Client: The target is a carrier domain-containing protein from Pseudomonas: MNLSELKKLVQARIDEKANIILDEKVVNDGAAFGELQIYFCLRRILNKKATLEDFGVLHAVSDLLQATGIISANQTLGSRVAP

The starting minibinder is: NSSASASFTGPAGALLYFLLSQLAIIVMLITILIDFVNTDDVKDFQRRFNSAFELYDELEEEFGDEPGFKVLKDFADFMREALDLIIKDYEENN

This is the structural model for those sequences.
């Protein structure tokens, strides 16, 4: 499978959010910073370079969401994905 | 419902549900992409993508006018574009 176009899409989103953060006229760029971390994670995933930290974050968040009942155990990857 | 999650009542409960549901949609979609990259299973990706978007559609219907919803919508739009690219590649190779 060729992921080249999807990787370009991720890079365009990274560039967009980075430009918001670098724009001195933007007072509250915390949302752009958070979004940027998501797209960095996606870029690592597409390059098969997801880290143990990436999986740890997904597992912790998935466990919390299961405890609240918003998602069920079979809607998460955290228990099924091993490095 | 099979969980003990009936704590989302009142205005504070609605806000918490909104915030946690946004996080749920993001985590589910990222997880689905990880699985796809590792398995190359387009049918599983599409099925799970559609299931995650059922929650997104419900959230948009109830909270689509909230100021914070735009961030989720932008991510969801990205994920729809990603699905389209994945399906196009699959059809060109099958």
């Amino acid at each position: 499978m060729n992921l080249s176009e999807l990787k370009k899409l991720v890079q365009a989103r990274i560039d967009e959010k980075a430009n918001i953060i670098l724009d001195e006229k933007v007072v509250n760029d915390g949302a752009a910073f958070g979004e940027l971390q998501i797209y960095f994670c996606l870029r690592r995933i597409l390059n098969k370079k997801a880290t143990l930290e990436d999986f740890g974050v997904l597992h912790a968040v998935s466990d919390l969401l299961q405890a609240t009942g918003i998602i069920s155990a079979n809607q998460t990857l955290g228990s099924r994905v091993a490095p | 419902n099979s969980s003990a999650s009936a704590s989302f009542t009142g205005p504070a409960g609605a806000l918490l549900y909104f915030l946690l549901s946004q996080l749920a949609i993001i985590v589910m979609l990222i997880t689905i992409l990880i699985d796809f990259v590792n398995t190359d299973d387009v049918k599983d990706f599409q099925r799970r993508f559609n299931s995650a978007f059922e929650l997104y559609d419900e959230l948009e219907e109830e909270f689509g006018d909230e100021p914070g919803f735009k961030v989720l919508k932008d991510f969801a739009d990205f994920m729809r574009e990603a699905l389209d690219l994945i399906i196009k590649d699959y059809e060109e190779n099958n």

Consultant: Every structure and outcome here reflects how a prediction model sees the interface, and none is a laboratory measurement.

Client: What does F75K do to the binder?

Consultant: It is predicted to destabilize the complex greatly. Phe75, in the binder's helix 4, lies against the target's Ile38 and Tyr39. With lysine there, the binder cannot be placed reliably, probably because a flexible, charged side chain is a poor substitute for a ring on that nonpolar surface. The starting sequence remains the working design.

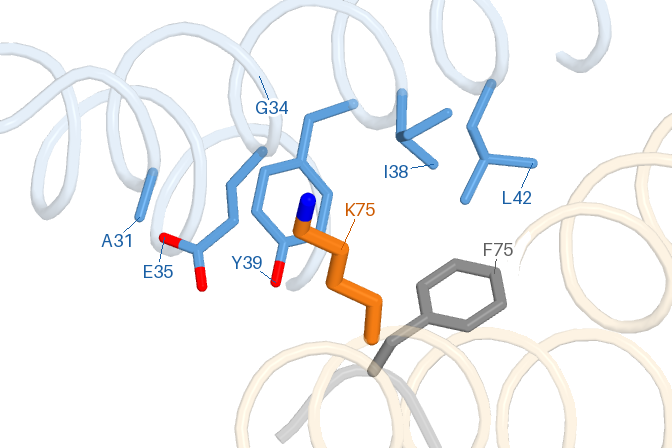
F75K near the target's Glu35, Ile38 and Tyr39, with the old side chain gray, the new one orange and target residues blue. Each close-up shows one of several predicted models, with close polar atoms joined by dashes; only those that persist from model to model count as bonds in the text.

Client: How about L20R with D40N?

Consultant: That mutant is inferior by the score and is set aside. The binder's Leu20, in helix 2, touches the target's Leu65 and Ile70, while its loop residue Asp40 meets the target's Met1. The mutant's position is too uncertain to read new contacts. Arginine among nonpolar neighbours seems more disruptive than swapping an acid for an amide, but the effects are not separated.

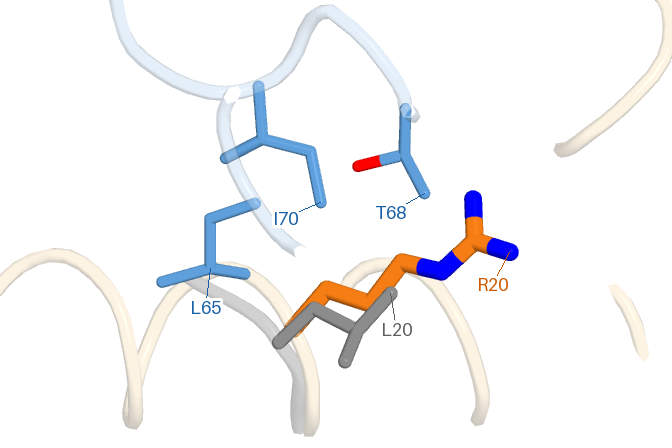
L20R beside the target's Leu65, Thr68 and Ile70.

Client: And D35F together with F78S?

Consultant: The pair is predicted to be very harmful. In helix 4, the binder's Phe78 nestles among the target's Leu9, Val10, Arg13, Tyr39 and Leu42, whereas its Asp35, in helix 2, only grazes the target's Leu77 and Val81. No dependable arrangement emerges for the mutant. Small, polar serine would leave the ring's pocket largely empty, a plausible cause, though D35F may contribute.

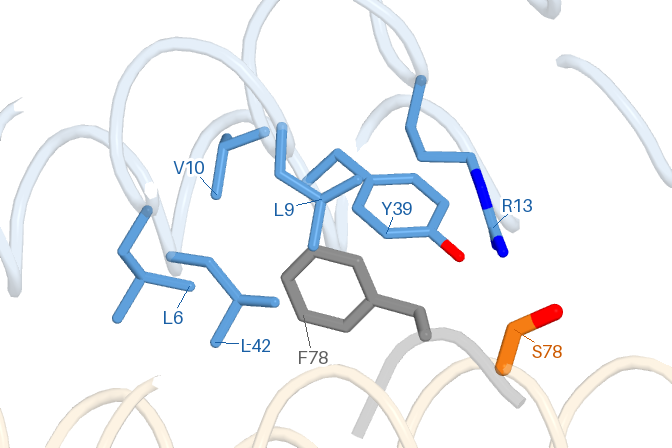
F78S, with the mutant laid onto the working design's pose, among the target's Leu9, Val10, Arg13, Tyr39 and Leu42.

Client: What happens with F78R alone?

Consultant: It is far inferior by the score, and the binder again has no trustworthy placement. Here the loss belongs to binder position 78 alone. Arginine has plenty of bulk, so the pocket around the target's Leu9, Val10 and Tyr39 appears to need more than size. The new positive charge would also sit near the target's Arg13.

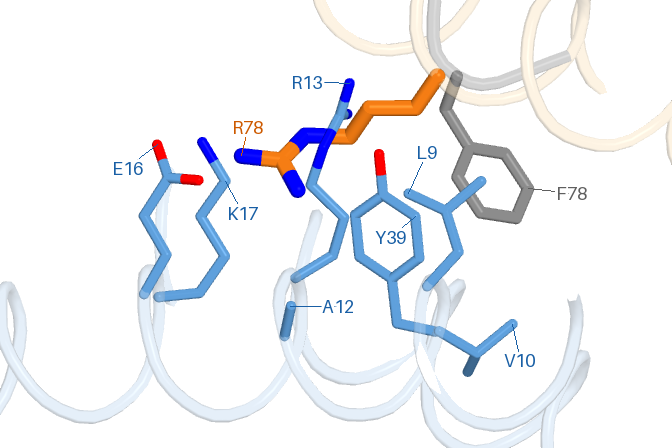
F78R, overlaid on the working design's pose, near the target's Leu9, Arg13, Glu16 and Tyr39.

Client: How do F8N and L85R fare?

Consultant: Together they are predicted to destabilize the complex. The binder's Phe8 reaches from a loop to the target's Ile70, and its Leu85, in helix 4, rests on the target's Glu5 and Leu6. Arginine might in principle pair with that glutamate, but the mutant's geometry is too doubtful to tell. Both edits give up nonpolar packing, so either could be responsible.

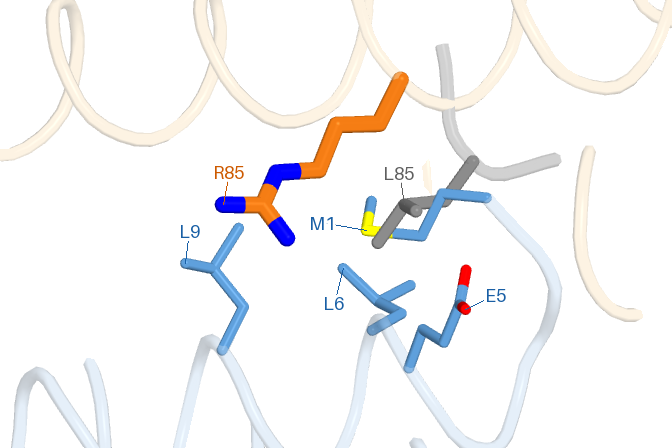
L85R beside the target's Met1, Glu5, Leu6 and Leu9.

Client: What about L20A with F36M?

Consultant: This mutant is predicted to be very harmful, with no clear docking arrangement. Alanine would shorten the binder's reach toward the target's Leu65 and Ile70, and methionine replaces a helix 2 ring that touches the target's Met1. Both new residues are nonpolar, which suggests that size or shape matters at one or both sites. The working design is unchanged.

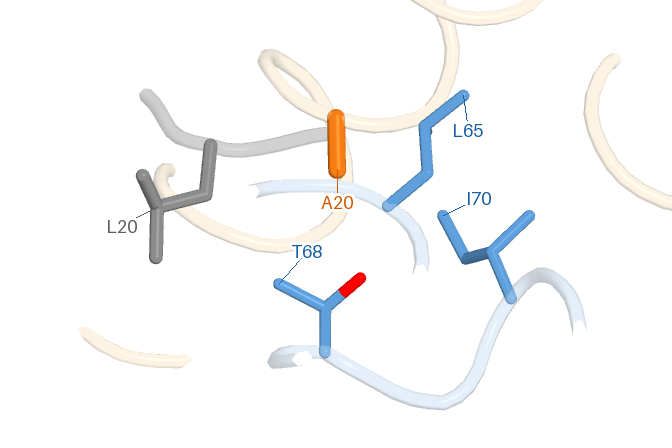
L20A facing the target's Leu65, Thr68 and Ile70.

Client: And F36Y?

Consultant: It is predicted to stabilize the complex and enters the working design. The binder's Tyr36 lies against the target's Met1 just as phenylalanine does. Elsewhere, the binder's Asp89 now touches the target's Asn2 and hydrogen-bonds to its backbone. Keeping the ring while adding a hydroxyl may suit this end of the target's chain, although no hydrogen bond from tyrosine to the target explains the gain.

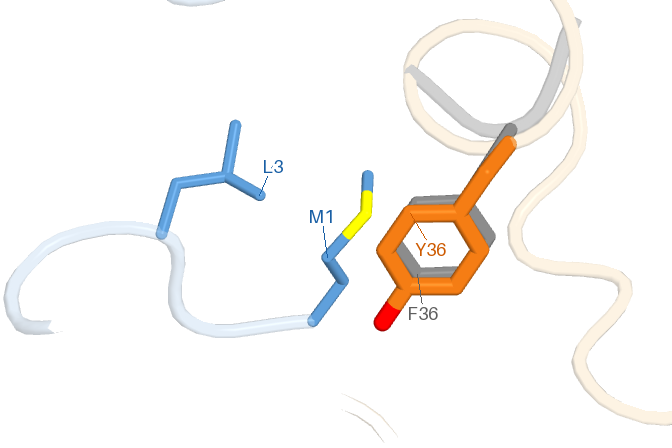
F36Y next to the target's Met1 and Leu3.

Client: What comes of I32A with S51E?

Consultant: The mutant is superior by the score, so both edits are carried forward. Binder position 32, in helix 2, has no consistent contact with the target as either residue. Position 51, in helix 3, merely brushes the target's Gln75 before and after. The binder's Met28, Ile30 and Phe75 even lose packing against the target's Gln75, Leu42 and Tyr39, respectively. The contacts do not explain this improvement.

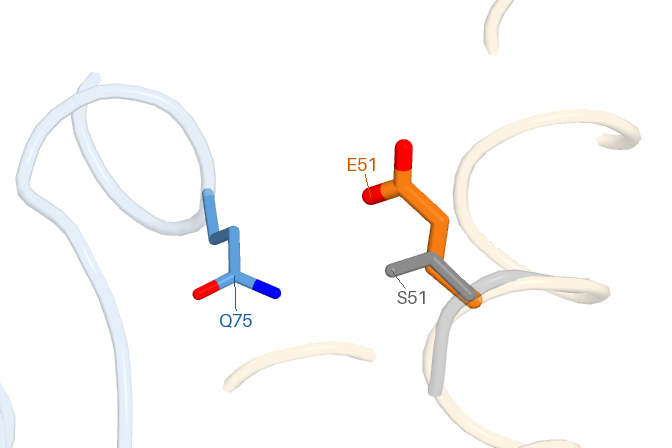
S51E near the target's Gln75.

Client: How does S7K with F45V compare?

Consultant: The pair is predicted to be helpful and joins the working design. In helix 1, the binder's Lys7 just reaches the target's Thr68 and Gly69, where serine makes no lasting contact. Position 45, in helix 3, stays out of steady contact.

Other shifts are indirect. The binder's Asp74 trades a backbone hydrogen bond for a salt bridge with the target's Arg13, while the binder's Glu81 loses its bridge to that arginine. The binder's Thr31 and Leu33 gain packing on the target's Leu77 and Ile45, and its Phe78 parts from the target's Leu42. Neither edit can be credited alone.

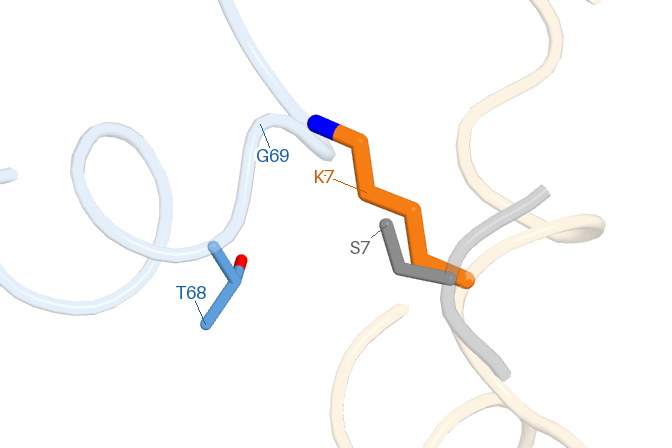
S7K beside the target's Thr68 and Gly69.

Client: What does F78L do?

Consultant: It is predicted to destabilize the complex greatly, so phenylalanine stays. The binder's Leu78 still meets the target's Leu9, Arg13 and Tyr39 but misses Val10. The binder's Phe75 loses the target's Tyr39, and its Asp74 reverts from the salt bridge to the backbone hydrogen bond. A new contact between the binder's Ala82 and the target's Leu6 does not compensate. Being nonpolar is apparently insufficient: this pocket seems to favor a broad, flat ring.

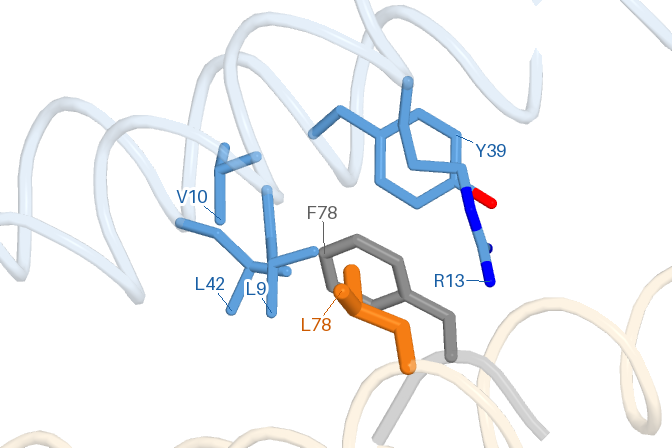
F78L among the target's Leu9, Val10, Arg13, Tyr39 and Leu42.

Client: And S5K combined with D35M?

Consultant: This mutant is predicted to stabilize the complex and becomes the working design. The binder's Asp35 by now hydrogen-bonds to the backbone of the target's Gly78. Methionine gives that up to lie along the target's Leu77, Arg80 and Val81, where a long nonpolar chain plausibly fits better. Binder position 5, in helix 1, makes no regular contact either way.

The binder's Asn1 also gains a backbone-to-backbone hydrogen bond with the target's Ile70, and its Leu23 and Ile30 pick up the target's Val61 and Ile38. Methionine offers the more direct explanation, but its effect is not isolated.

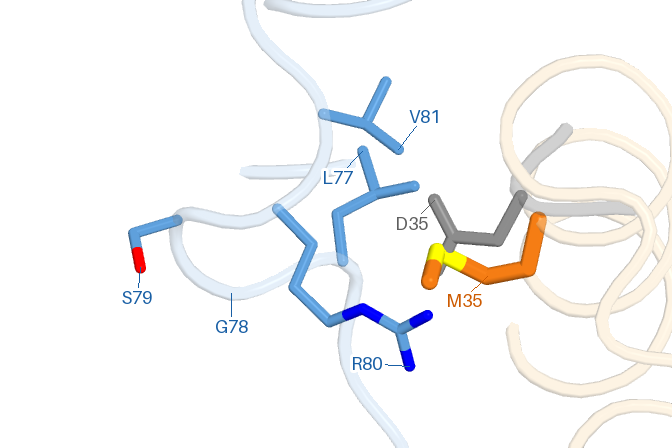
D35M against the target's Leu77, Gly78, Arg80 and Val81.

Client: What about D41R and D44Y?

Consultant: They are predicted to be very harmful together and are not kept. The binder's Asp44, in helix 3, forms a salt bridge with the target's Arg80, while its loop residue Asp41 has no steady partner on the target. The mutant cannot be positioned with confidence. Removing the bridging acid and adding a positive charge nearby probably spoils the electrostatic match.

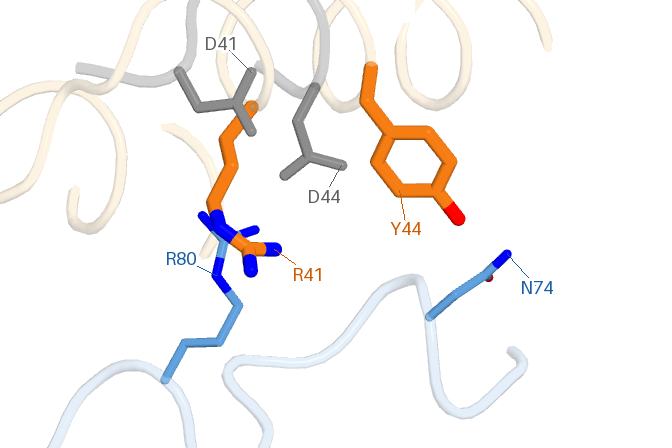
D44Y and D41R, superimposed on the working design's pose, with the target's Asn74 and Arg80.

Client: How does T31S with M35D turn out?

Consultant: It is inferior by the score. In helix 2, the binder's Ser31 keeps threonine's contacts with the target's Thr76 and Leu77. Its Asp35 recovers the hydrogen bond to the target's Gly78 backbone but forfeits methionine's packing. The binder's Leu23, Ile30 and Leu33 also shed contacts, though its Val27 gains the target's Leu65. This fits a preference for methionine at position 35, although threonine's lost methyl group may matter too.

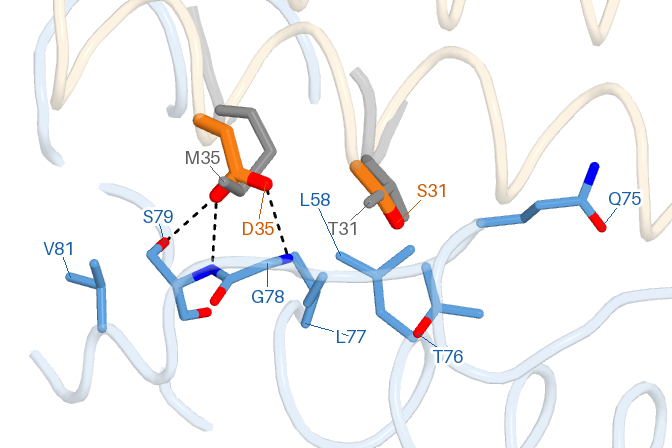
M35D and T31S near the target's Thr76, Leu77, Gly78 and Val81.

Client: And M28Y with E51K?

Consultant: The pair is predicted to be harmful. In helix 2, the binder's Met28 touches the target's Ile71 and Gln75, while tyrosine keeps only the glutamine. The binder's Glu51 now hydrogen-bonds to that glutamine, which lysine hardly reaches. The binder's Asn1, Ala4 and Leu23 lose contacts as well, though its Leu20 gains the target's Thr68. A poorly fitting ring, the lost glutamate bond or both could account for the decline.

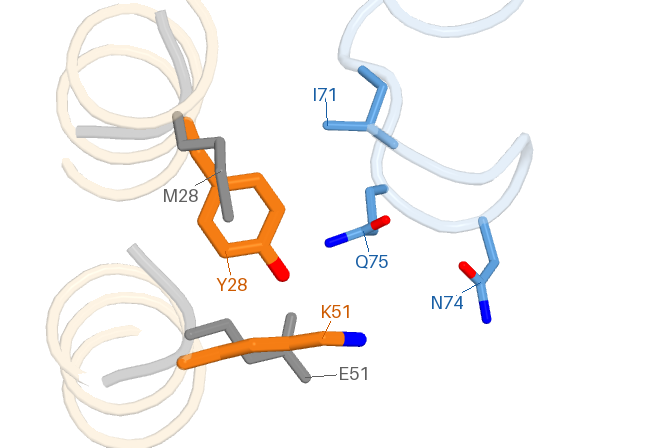
M28Y and E51K beside the target's Ile71, Asn74 and Gln75.

Client: What is the result of L23H with R48L?

Consultant: That mutant is far inferior by the score. The binder's Leu23, in helix 2, sits against the target's Val61, whereas the more polar histidine only skims that valine and the target's Leu65. In helix 3, the binder's Arg48 hydrogen-bonds to the backbone of the target's Thr76, which leucine's side chain cannot do. Packing also thins at the binder's Ile30, Met35 and Tyr36. Each edit removes an interaction, so both may contribute.

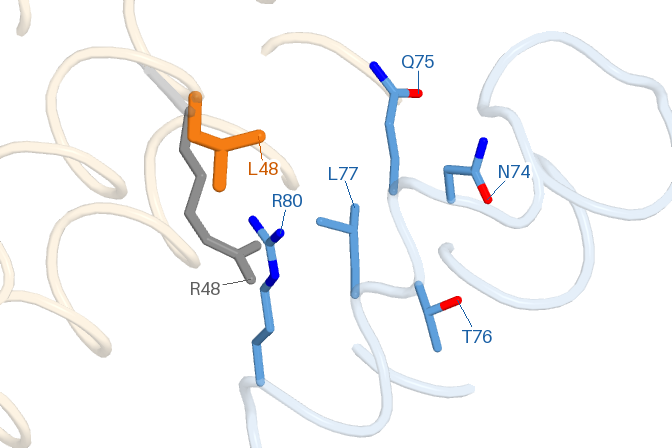
R48L near the target's Gln75, Thr76 and Leu77.

Client: How about F78V with M79R?

Consultant: Together they are predicted to destabilize the complex greatly, and both are dropped. The working design's Phe78 contacts the target's Leu9, Val10, Arg13, Tyr39 and Leu42, of which valine retains only Leu9. Next door in helix 4, the binder's Met79 grazes the target's Leu42, and arginine lightly touches both that residue and the target's Tyr39. The binder's Asn1, Ile30 and Leu33 lose contacts, while its Val27 gains the target's Leu65. An underfilled pocket would agree with the other losses of this ring, though the added charge may also hurt.

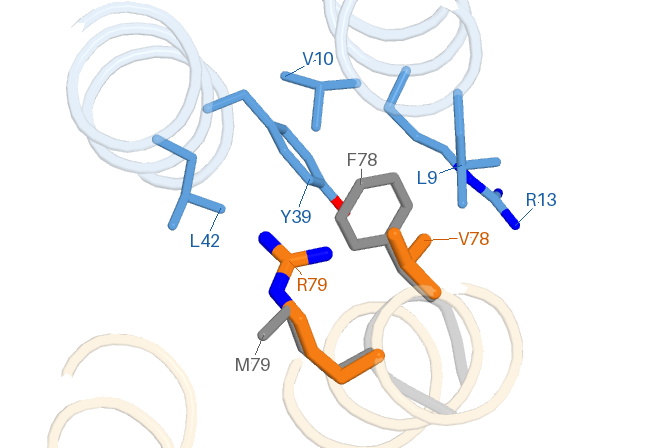
F78V and M79R among the target's Leu9, Val10, Arg13, Tyr39 and Leu42.

Client: Which design is best overall?

Consultant: The one carrying S5K, S7K, I32A, D35M, F36Y, F45V and S51E. It is far superior to the start by the score, and its interface is predicted with confidence.

Its sequence is: NSSAKAKFTGPAGALLYFLLSQLAIIVMLITALIMYVNTDDVKDVQRRFNEAFELYDELEEEFGDEPGFKVLKDFADFMREALDLIIKDYEENN

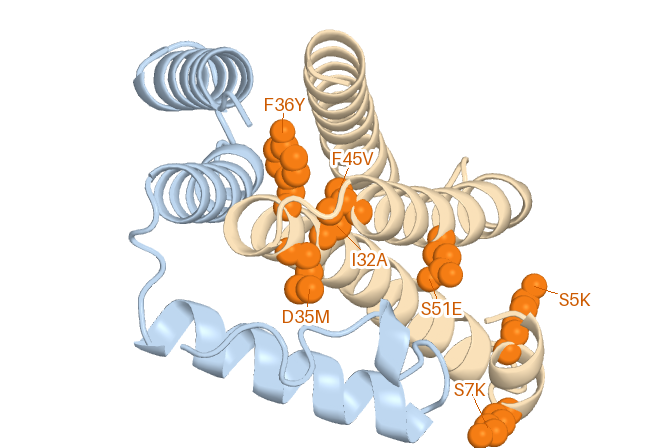
The whole final complex, with the target pale blue, the binder pale orange and side chains that differ from the start as orange spheres.

Client: So what does this target want from a binder?

Consultant: The predictions favor a nonpolar face built from binder helices 2 and 4. The clearest preference is for Phe78, in the pocket around the target's Leu9, Val10 and Tyr39, with the binder's Phe75 against the target's Ile38 and Tyr39. Along binder helix 2, they favor Tyr36 near the target's Met1 and, on evidence from paired edits, leucines at 20 and 23 and flexible methionines at 28 and 35.

Around that face, the best design offers polar partners: its Asp44 for the target's Arg80, its Arg48 for the target's Thr76 backbone, its Glu51 for the target's Gln75, and its Asp74 for the target's Arg13 and Lys17.

The predictions argue against positive charge at binder positions 75 and 78, and against shrinking Phe78, even to leucine. Less certainly, because those edits come in pairs, they discourage shortening Leu20, making Phe8, Leu20, Leu23 or Leu85 polar, and removing the polar contacts of binder helix 3.